The starting design was a 123-residue nanobody directed at the immunity protein Imm2 from Pseudomonadota.

Target sequence: MTEDRVTYGEIRAWFLGSYYSYCRGKLSDKSPWTEGESEVGYAYMELENSFDMPVEKLMLEVLTLVLSAGRSSKAVEKYHLDIISELLKEIDISSALAGLPSEEAAELRTDLKVLGLY

Starting nanobody: QVQLQESGGGLVQAGGSLRVSCAASGRTLYVKVTAWFRQAPGKEREFLAAMRVDDDTKYGDSVRGRFTISRDYAKNSVDLQLDGLRPEDTAVYYCAASGSIWFTTREEFYKYWGQGTQVTVSS

Predicted structure:
Amino acid sequence: MTEDRVTYGEIRAWFLGSYYSYCRGKLSDKSPWTEGESEVGYAYMELENSFDMPVEKLMLEVLTLVLSAGRSSKAVEKYHLDIISELLKEIDISSALAGLPSEEAAELRTDLKVLGLY
Amino acid sequence: QVQLQESGGGLVQAGGSLRVSCAASGRTLYVKVTAWFRQAPGKEREFLAAMRVDDDTKYGDSVRGRFTISRDYAKNSVDLQLDGLRPEDTAVYYCAASGSIWFTTREEFYKYWGQGTQVTVSS
Repeated sequence: MTEDRVTYGEIRAWFLGSYYSYCRGKLSDKSPWTEGESEVGYAYMELENSFDMPVEKLMLEVLTLVLSAGRSSKAVEKYHLDIISELLKEIDISSALAGLPSEEAAELRTDLKVLGLY
Repeated sequence: QVQLQESGGGLVQAGGSLRVSCAASGRTLYVKVTAWFRQAPGKEREFLAAMRVDDDTKYGDSVRGRFTISRDYAKNSVDLQLDGLRPEDTAVYYCAASGSIWFTTREEFYKYWGQGTQVTVSS
């Protein structure tokens, strides 16, 4: 302290929000899609084993689906949806959204709606 | 754990054909992409082709329509048909598998590898 104490919830929200923005930056690179080779797919493959928290993994999976929508096969879509389904057994979505800065929470909420998950 | 076993290699004359097959056993639900690579003596492994669980495919540039990847549903194998073989196609042909749904030509993303099958093309 600092005269102003930062709560544990604020530290956690800052971390998760920064993390989602980082992943979104890694996956938002626009390049021509080739069959089976895309910046989204390569970024996902580099990042998929980098995260320990279920909410971090959920954010990566959601972003990967949203950014690949309309450009990937049903097999790719099902793969990520199955992982999300398993993660949602461990995650309370309302609590996860409440733990994020408002802009990042709005982004995640929008992405979840696009996927039909809220 | 996934085990991969290649078969079908051998000696063939230039202009000939061979079919190599890759059978997977063990925890095969983890396999999403099966690929073929080859390695000639003194060279790096080279990506040839890949098949995904939805039967979509990807080909490397070096084979340019000479090689065809397919799934044999009766044998539950992923096969590579090698046509128009040349002496420079002589190599060990490797089957590889990935748990990622995304195609890649980069060998470091394939977790499971077979021991390889030798293809020798004579003049």

Numbering is sequential along each chain, not by an antibody scheme. All structures and binding outcomes were computed, and none was measured at the bench.

The nanobody sat mainly on its CDR3, which lay across the target's helical residues Y42, M45, V76 and Y79, with binder W102 hydrogen bonding to target H80. CDR1 reached target Y79, and CDR2 met target E37, S73 and A75.

## D54→E + T105→D

Binder D54 rested against target A75, and binder T105 hydrogen bonded to target E37. For this variant, predicted affinity declined sharply, and no reliable pose emerged. An aspartate facing E37 could have been repelled, though the longer acid at 54 may also have contributed.

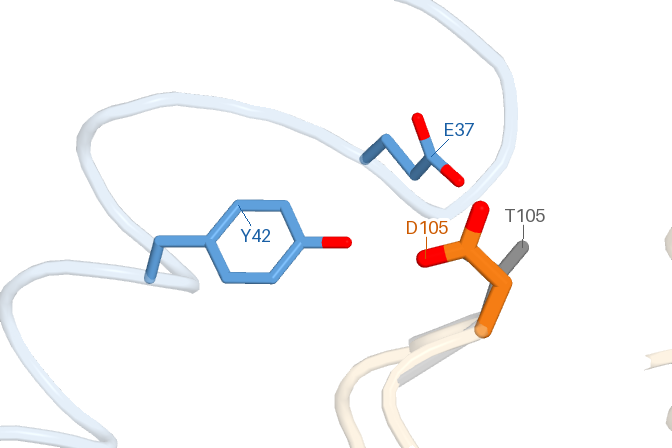
T105→D laid onto the earlier pose, with the old side chain gray, the new one orange, and target E37 and Y42 blue. These views use one predicted model apiece and draw its polar contacts as dashes; a bond that most other predictions lack is treated as absent in the text.

## F103→N + T105→Q

Binder F103 grazed target E37, Y42 and M45, beside the bond from T105 to E37. With these changes, predicted binding came out much weaker than for the running best. The model could not place the binder with confidence. Glutamine can still donate a hydrogen bond, so its extra reach or the missing ring may have been the difficulty.

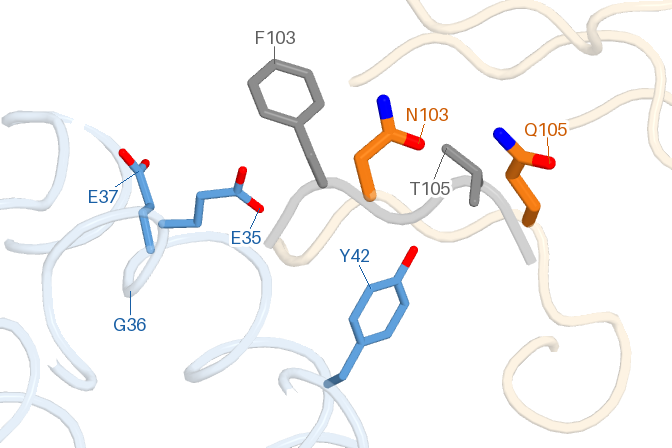
T105→Q and F103→N near target E35, G36, E37 and Y42.

## I101→V + T104→I

Binder I101 lay against target A75, V76 and Y79, while T104 touched target Y42 and M45 and hydrogen bonded to Y42. This variant was predicted to be a far weaker binder, with no dependable pose. Isoleucine lacks the hydroxyl of threonine, which made 104 a plausible culprit, although neither change was tested alone.

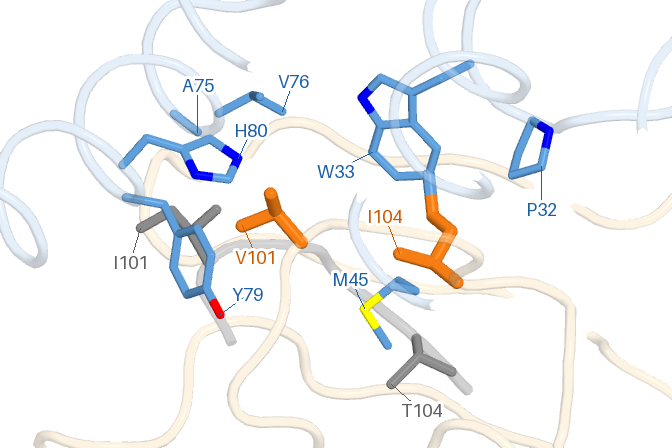
I101→V and T104→I, with target residues including M45, V76 and Y79.

## G99→R + F103→E

The backbone of binder G99 hydrogen bonded to target Y79, and F103 was at the fringe of the interface. Relative to the running best, the pair made a much poorer predicted binder. R99 only brushed Y79, E103 only brushed target G36, E37 and M45, and binder S100 left M45. The lost bond and an acid beside an acidic loop could both have been costly.

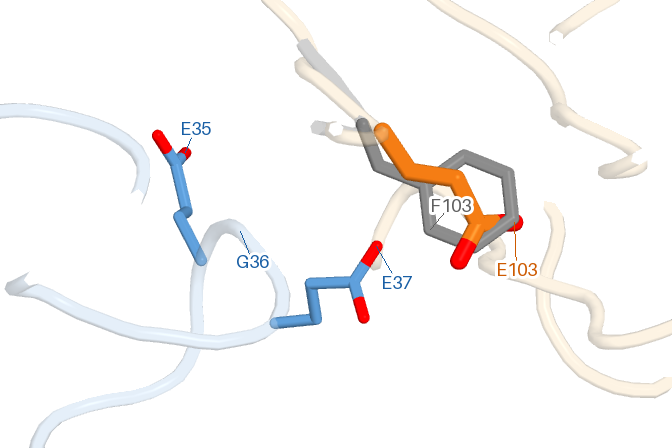
F103→E beside target E35, G36 and E37.

## S100→T + I101→A

Binder S100 touched target M45, and I101 spanned target A75, V76 and Y79. Against the target, these changes made for a better predicted binder, and both were carried forward. T100 reached Y79 as well as M45, A101 kept V76 and Y79, and binder R52 picked up A75, although the bond from G99 to Y79 was lost. An added methyl next to a smaller neighbor may have seated the loop more snugly.

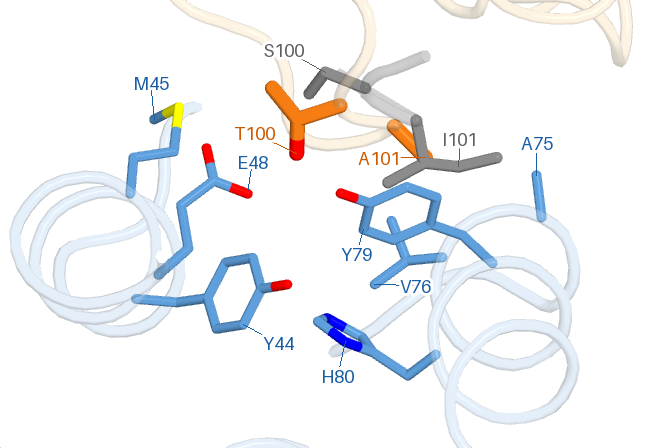
I101→A and S100→T, with target residues including M45, V76 and Y79.

## T104→R + R106→Y

Binder T104 bonded to and leaned on target Y42, and R106 lay against target Y22 and Y42. For this variant, computed affinity fell steeply, and no trustworthy pose was found. Arginine may have been too long for the space a threonine filled, though 106 changed too.

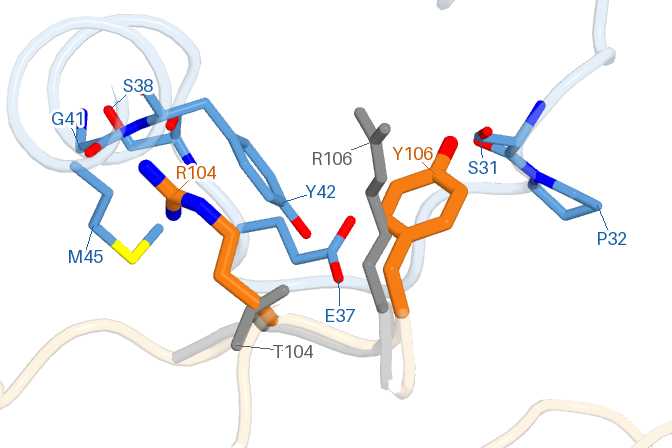
R106→Y and T104→R laid onto the earlier pose, near target E37, Y42 and M45.

## A101→P + R106→Y

Binder A101 touched target V76 and Y79, and R106 touched target Y22 and Y42. With these changes, predicted binding came out far below the running best. Both new residues kept those partners, but binder R52 lost target A75 and T100 lost target M45. Proline may have strained the loop, or the charge at 106 may have mattered; the contacts alone hardly explained so large a drop.

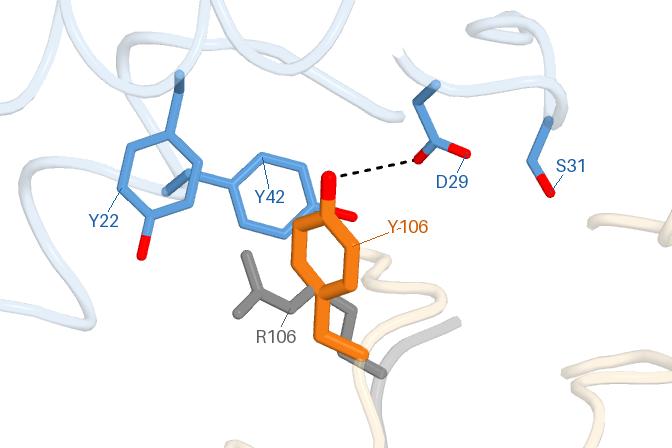
R106→Y with target Y22, D29, S31 and Y42.

## R52→Y + E108→R

Binder R52 hydrogen bonded to target S73 and touched A75, whereas E108 had no lasting partner. This variant was predicted to be a stronger binder and became the running best. R108 formed a salt bridge with target E46 and a hydrogen bond to Y22, and binder F103 settled against target T34, E35 and G36. Y52 made no consistent contact, binder D54 left A75, and T105 lost a backbone bond to target Y42. Reversing the charge near E46 was the likeliest benefit, though it was not isolated.

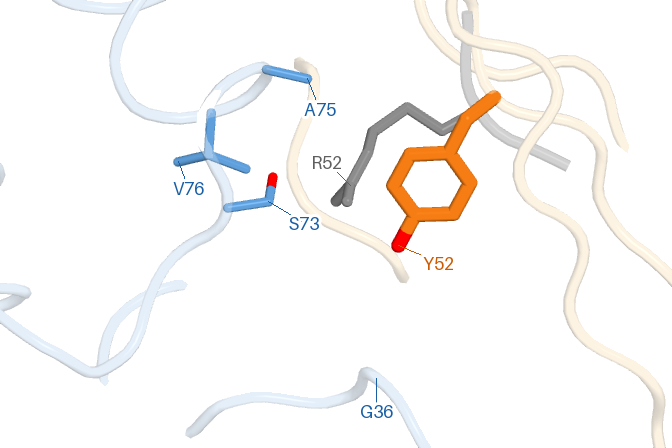
R52→Y with target G36, S73, A75 and V76.

## W102→H + T105→A

Binder W102 was surrounded by target residues including V40, G41, Y44, M45 and V76, and bonded to H80. T105 touched target T34 and bonded to E37. Relative to the running best, the pair made a poorer predicted binder. H102 kept the H80 bond but otherwise touched only G41, Y44 and M45. A105 bonded to E37 through its backbone, and binder T100 lost target Y79. The smaller ring probably left the pocket underfilled.

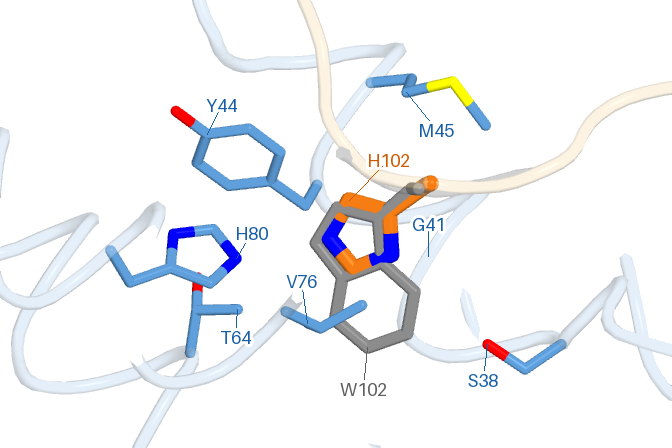
W102→H among target residues including G41, Y44, M45 and H80.

## K32→D + F103→W

Binder K32 in CDR1 lay against target Y79, and F103 covered the target loop from T34 to E37. Against the target, this made for a much worse predicted binder, whose placement was uncertain. Aspartate offers little chain to lay on a tyrosine and adds charge near an acidic target, while tryptophan may have crowded the loop.

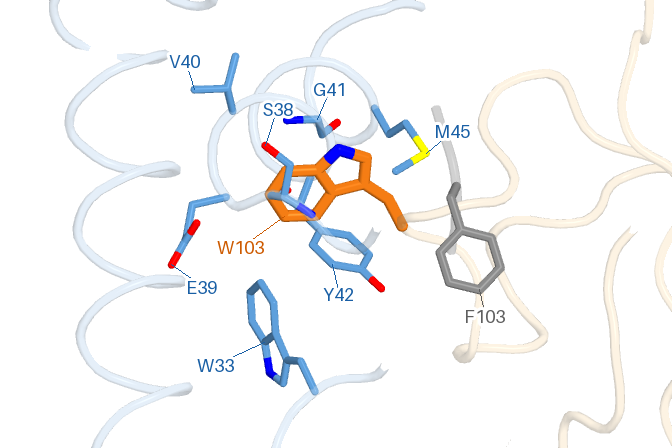
F103→W laid onto the earlier pose, near target W33, S38, Y42 and M45.

## Y52→F + T104→I

Binder Y52 had no regular partner, and T104 held its bond to target Y42 and its contact with M45. For this variant, predicted affinity dropped heavily, and no convincing pose remained. As this was the second such result with I104, suspicion fell on the missing threonine hydroxyl or the added bulk.

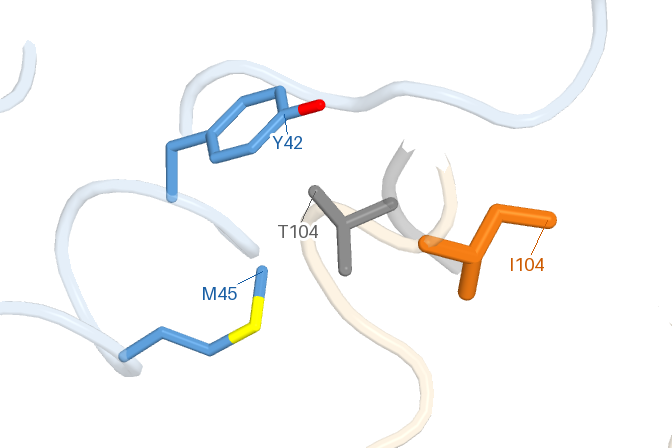
T104→I laid onto the earlier pose, beside target Y42 and M45.

## K58→N + Y59→L

In CDR2, binder K58 touched target E35 and Y59 skimmed target T34. With these changes, modelled binding came out much weaker than for the running best. The pose shifted, neither new residue held a contact, and binder F103 lost E35. The lysine may have helped position the nanobody against the acidic loop.

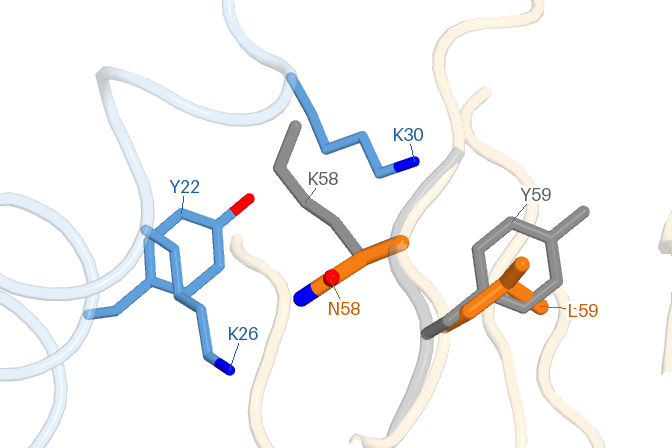
K58→N and Y59→L, with the old binder laid onto the new pose near target Y22, K26 and K30.

## K58→N + T100→M

Binder K58 met target E35, and T100 touched target M45 and Y79. This variant was predicted to be a far weaker binder and could not be placed reliably. The recurrence of N58 pointed to the lost positive charge, although methionine may also have been too long at 100.

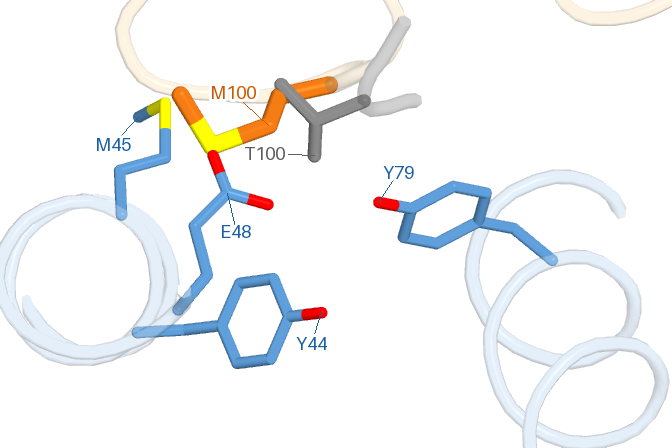
T100→M laid onto the earlier pose, with target Y44, M45, E48 and Y79.

## T104→S + F109→V

Binder T104 and F109 both lay against target Y42 and M45, and F109 also reached E46. Relative to the running best, the pair made a much poorer predicted binder. S104 kept the Y42 bond but lost M45, and V109 touched only M45. Binder T105 gained a backbone bond to target E37, but R108 lost its salt bridge, and K58 and F103 left target E35. Keeping the hydroxyl was not enough here, probably because the nonpolar packing had thinned.

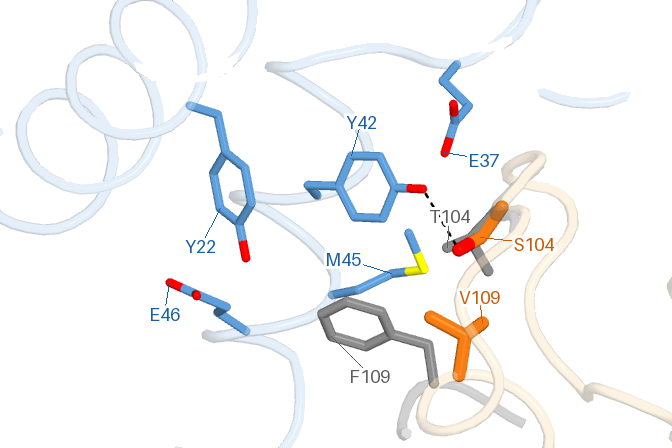
F109→V and T104→S with target Y22, E37, Y42, M45 and E46.

## A101→I + R108→K

Binder A101 touched target V76 and Y79, and R108 linked target Y22 and E46. Against the target, these changes made for a far worse predicted binder, without a credible pose. Lysine keeps the charge but may not bridge two partners as arginine does. Isoleucine had been accommodated in the starting design, but may have suited this one less.

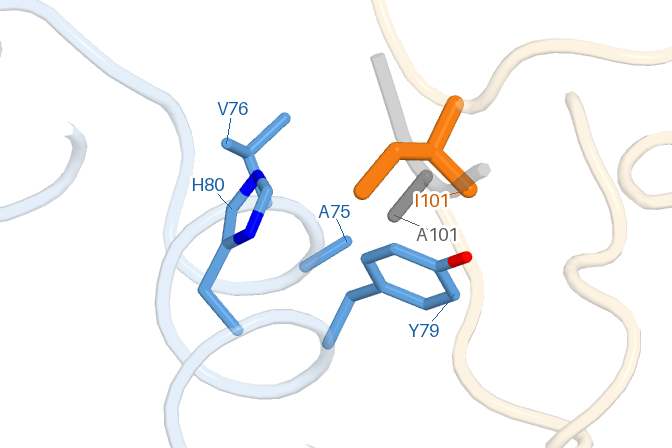
A101→I with target A75, V76, Y79 and H80.

## Y52→L + G99→S

Binder Y52 made no persistent contact, and G99 only skimmed target Y79. For this variant, predicted affinity improved, and both changes were kept. S99 restored the backbone bond to Y79, binder D54 regained target A75, and K58 formed a salt bridge with target E35, which F103 no longer touched. L52 still had no partner. Serine may have steadied the loop, or the smaller leucine may have let CDR2 approach.

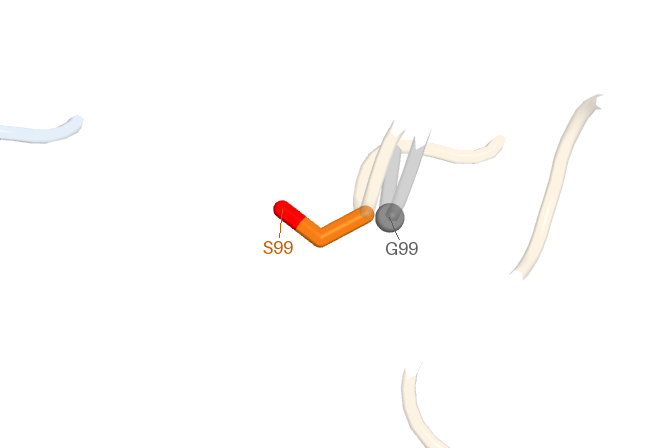
G99→S, with no target residue close enough to be drawn.

## A101→Y + F103→R

Binder A101 sat against target V76 and Y79, and F103 against target T34, G36 and E37. With these changes, predicted binding came out far weaker than for the running best, and the pose was unresolved. Tyrosine may have been too large at 101, and any attraction between arginine and the acidic loop did not rescue the pair.

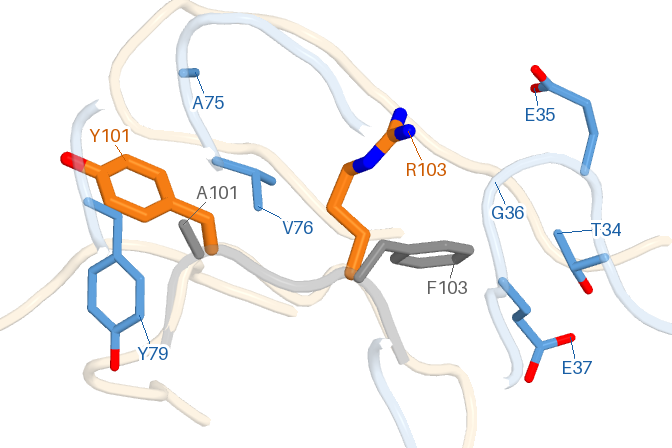
A101→Y and F103→R laid onto the earlier pose, near target T34 to E37, A75, V76 and Y79.

## The resulting design

The best design overall carried R52→L + G99→S + S100→T + I101→A + E108→R. It was predicted to bind far better than the start, with a confidently modelled interface.

Final nanobody: QVQLQESGGGLVQAGGSLRVSCAASGRTLYVKVTAWFRQAPGKEREFLAAMLVDDDTKYGDSVRGRFTISRDYAKNSVDLQLDGLRPEDTAVYYCAASSTAWFTTRERFYKYWGQGTQVTVSS

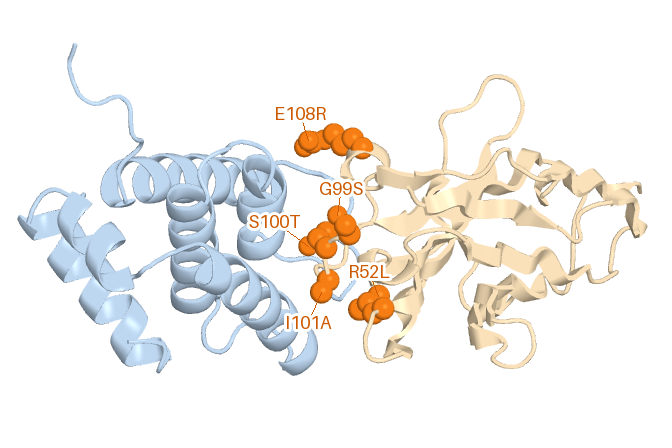
The final complex, with the target pale blue, the binder pale orange and the side chains that differ from the start as orange spheres.

## What the target wanted

Changes always came in pairs, so single-position preferences remained inferences. The predictions favored a CDR3 built around W102, filling the pocket at target G41, Y44, M45 and V76 and bonding to H80. Before it, they favored small residues, S99, T100 and A101, against target Y79. After it, they favored F103 on the target loop, threonines at 104 and 105 bonding to target Y42 and E37, and R106 and F109 against Y42.

Positive charge at the edges also suited the models, with binder R108 at target E46 and K58 at target E35, while K32 stayed against target Y79. Binder position 52 needed no direct contact. The predictions argued against acids facing the target's E35 to E37 loop, bulky residues or proline at 100 and 101, smaller side chains at 102 and 109, and replacing F103, T104 or K58.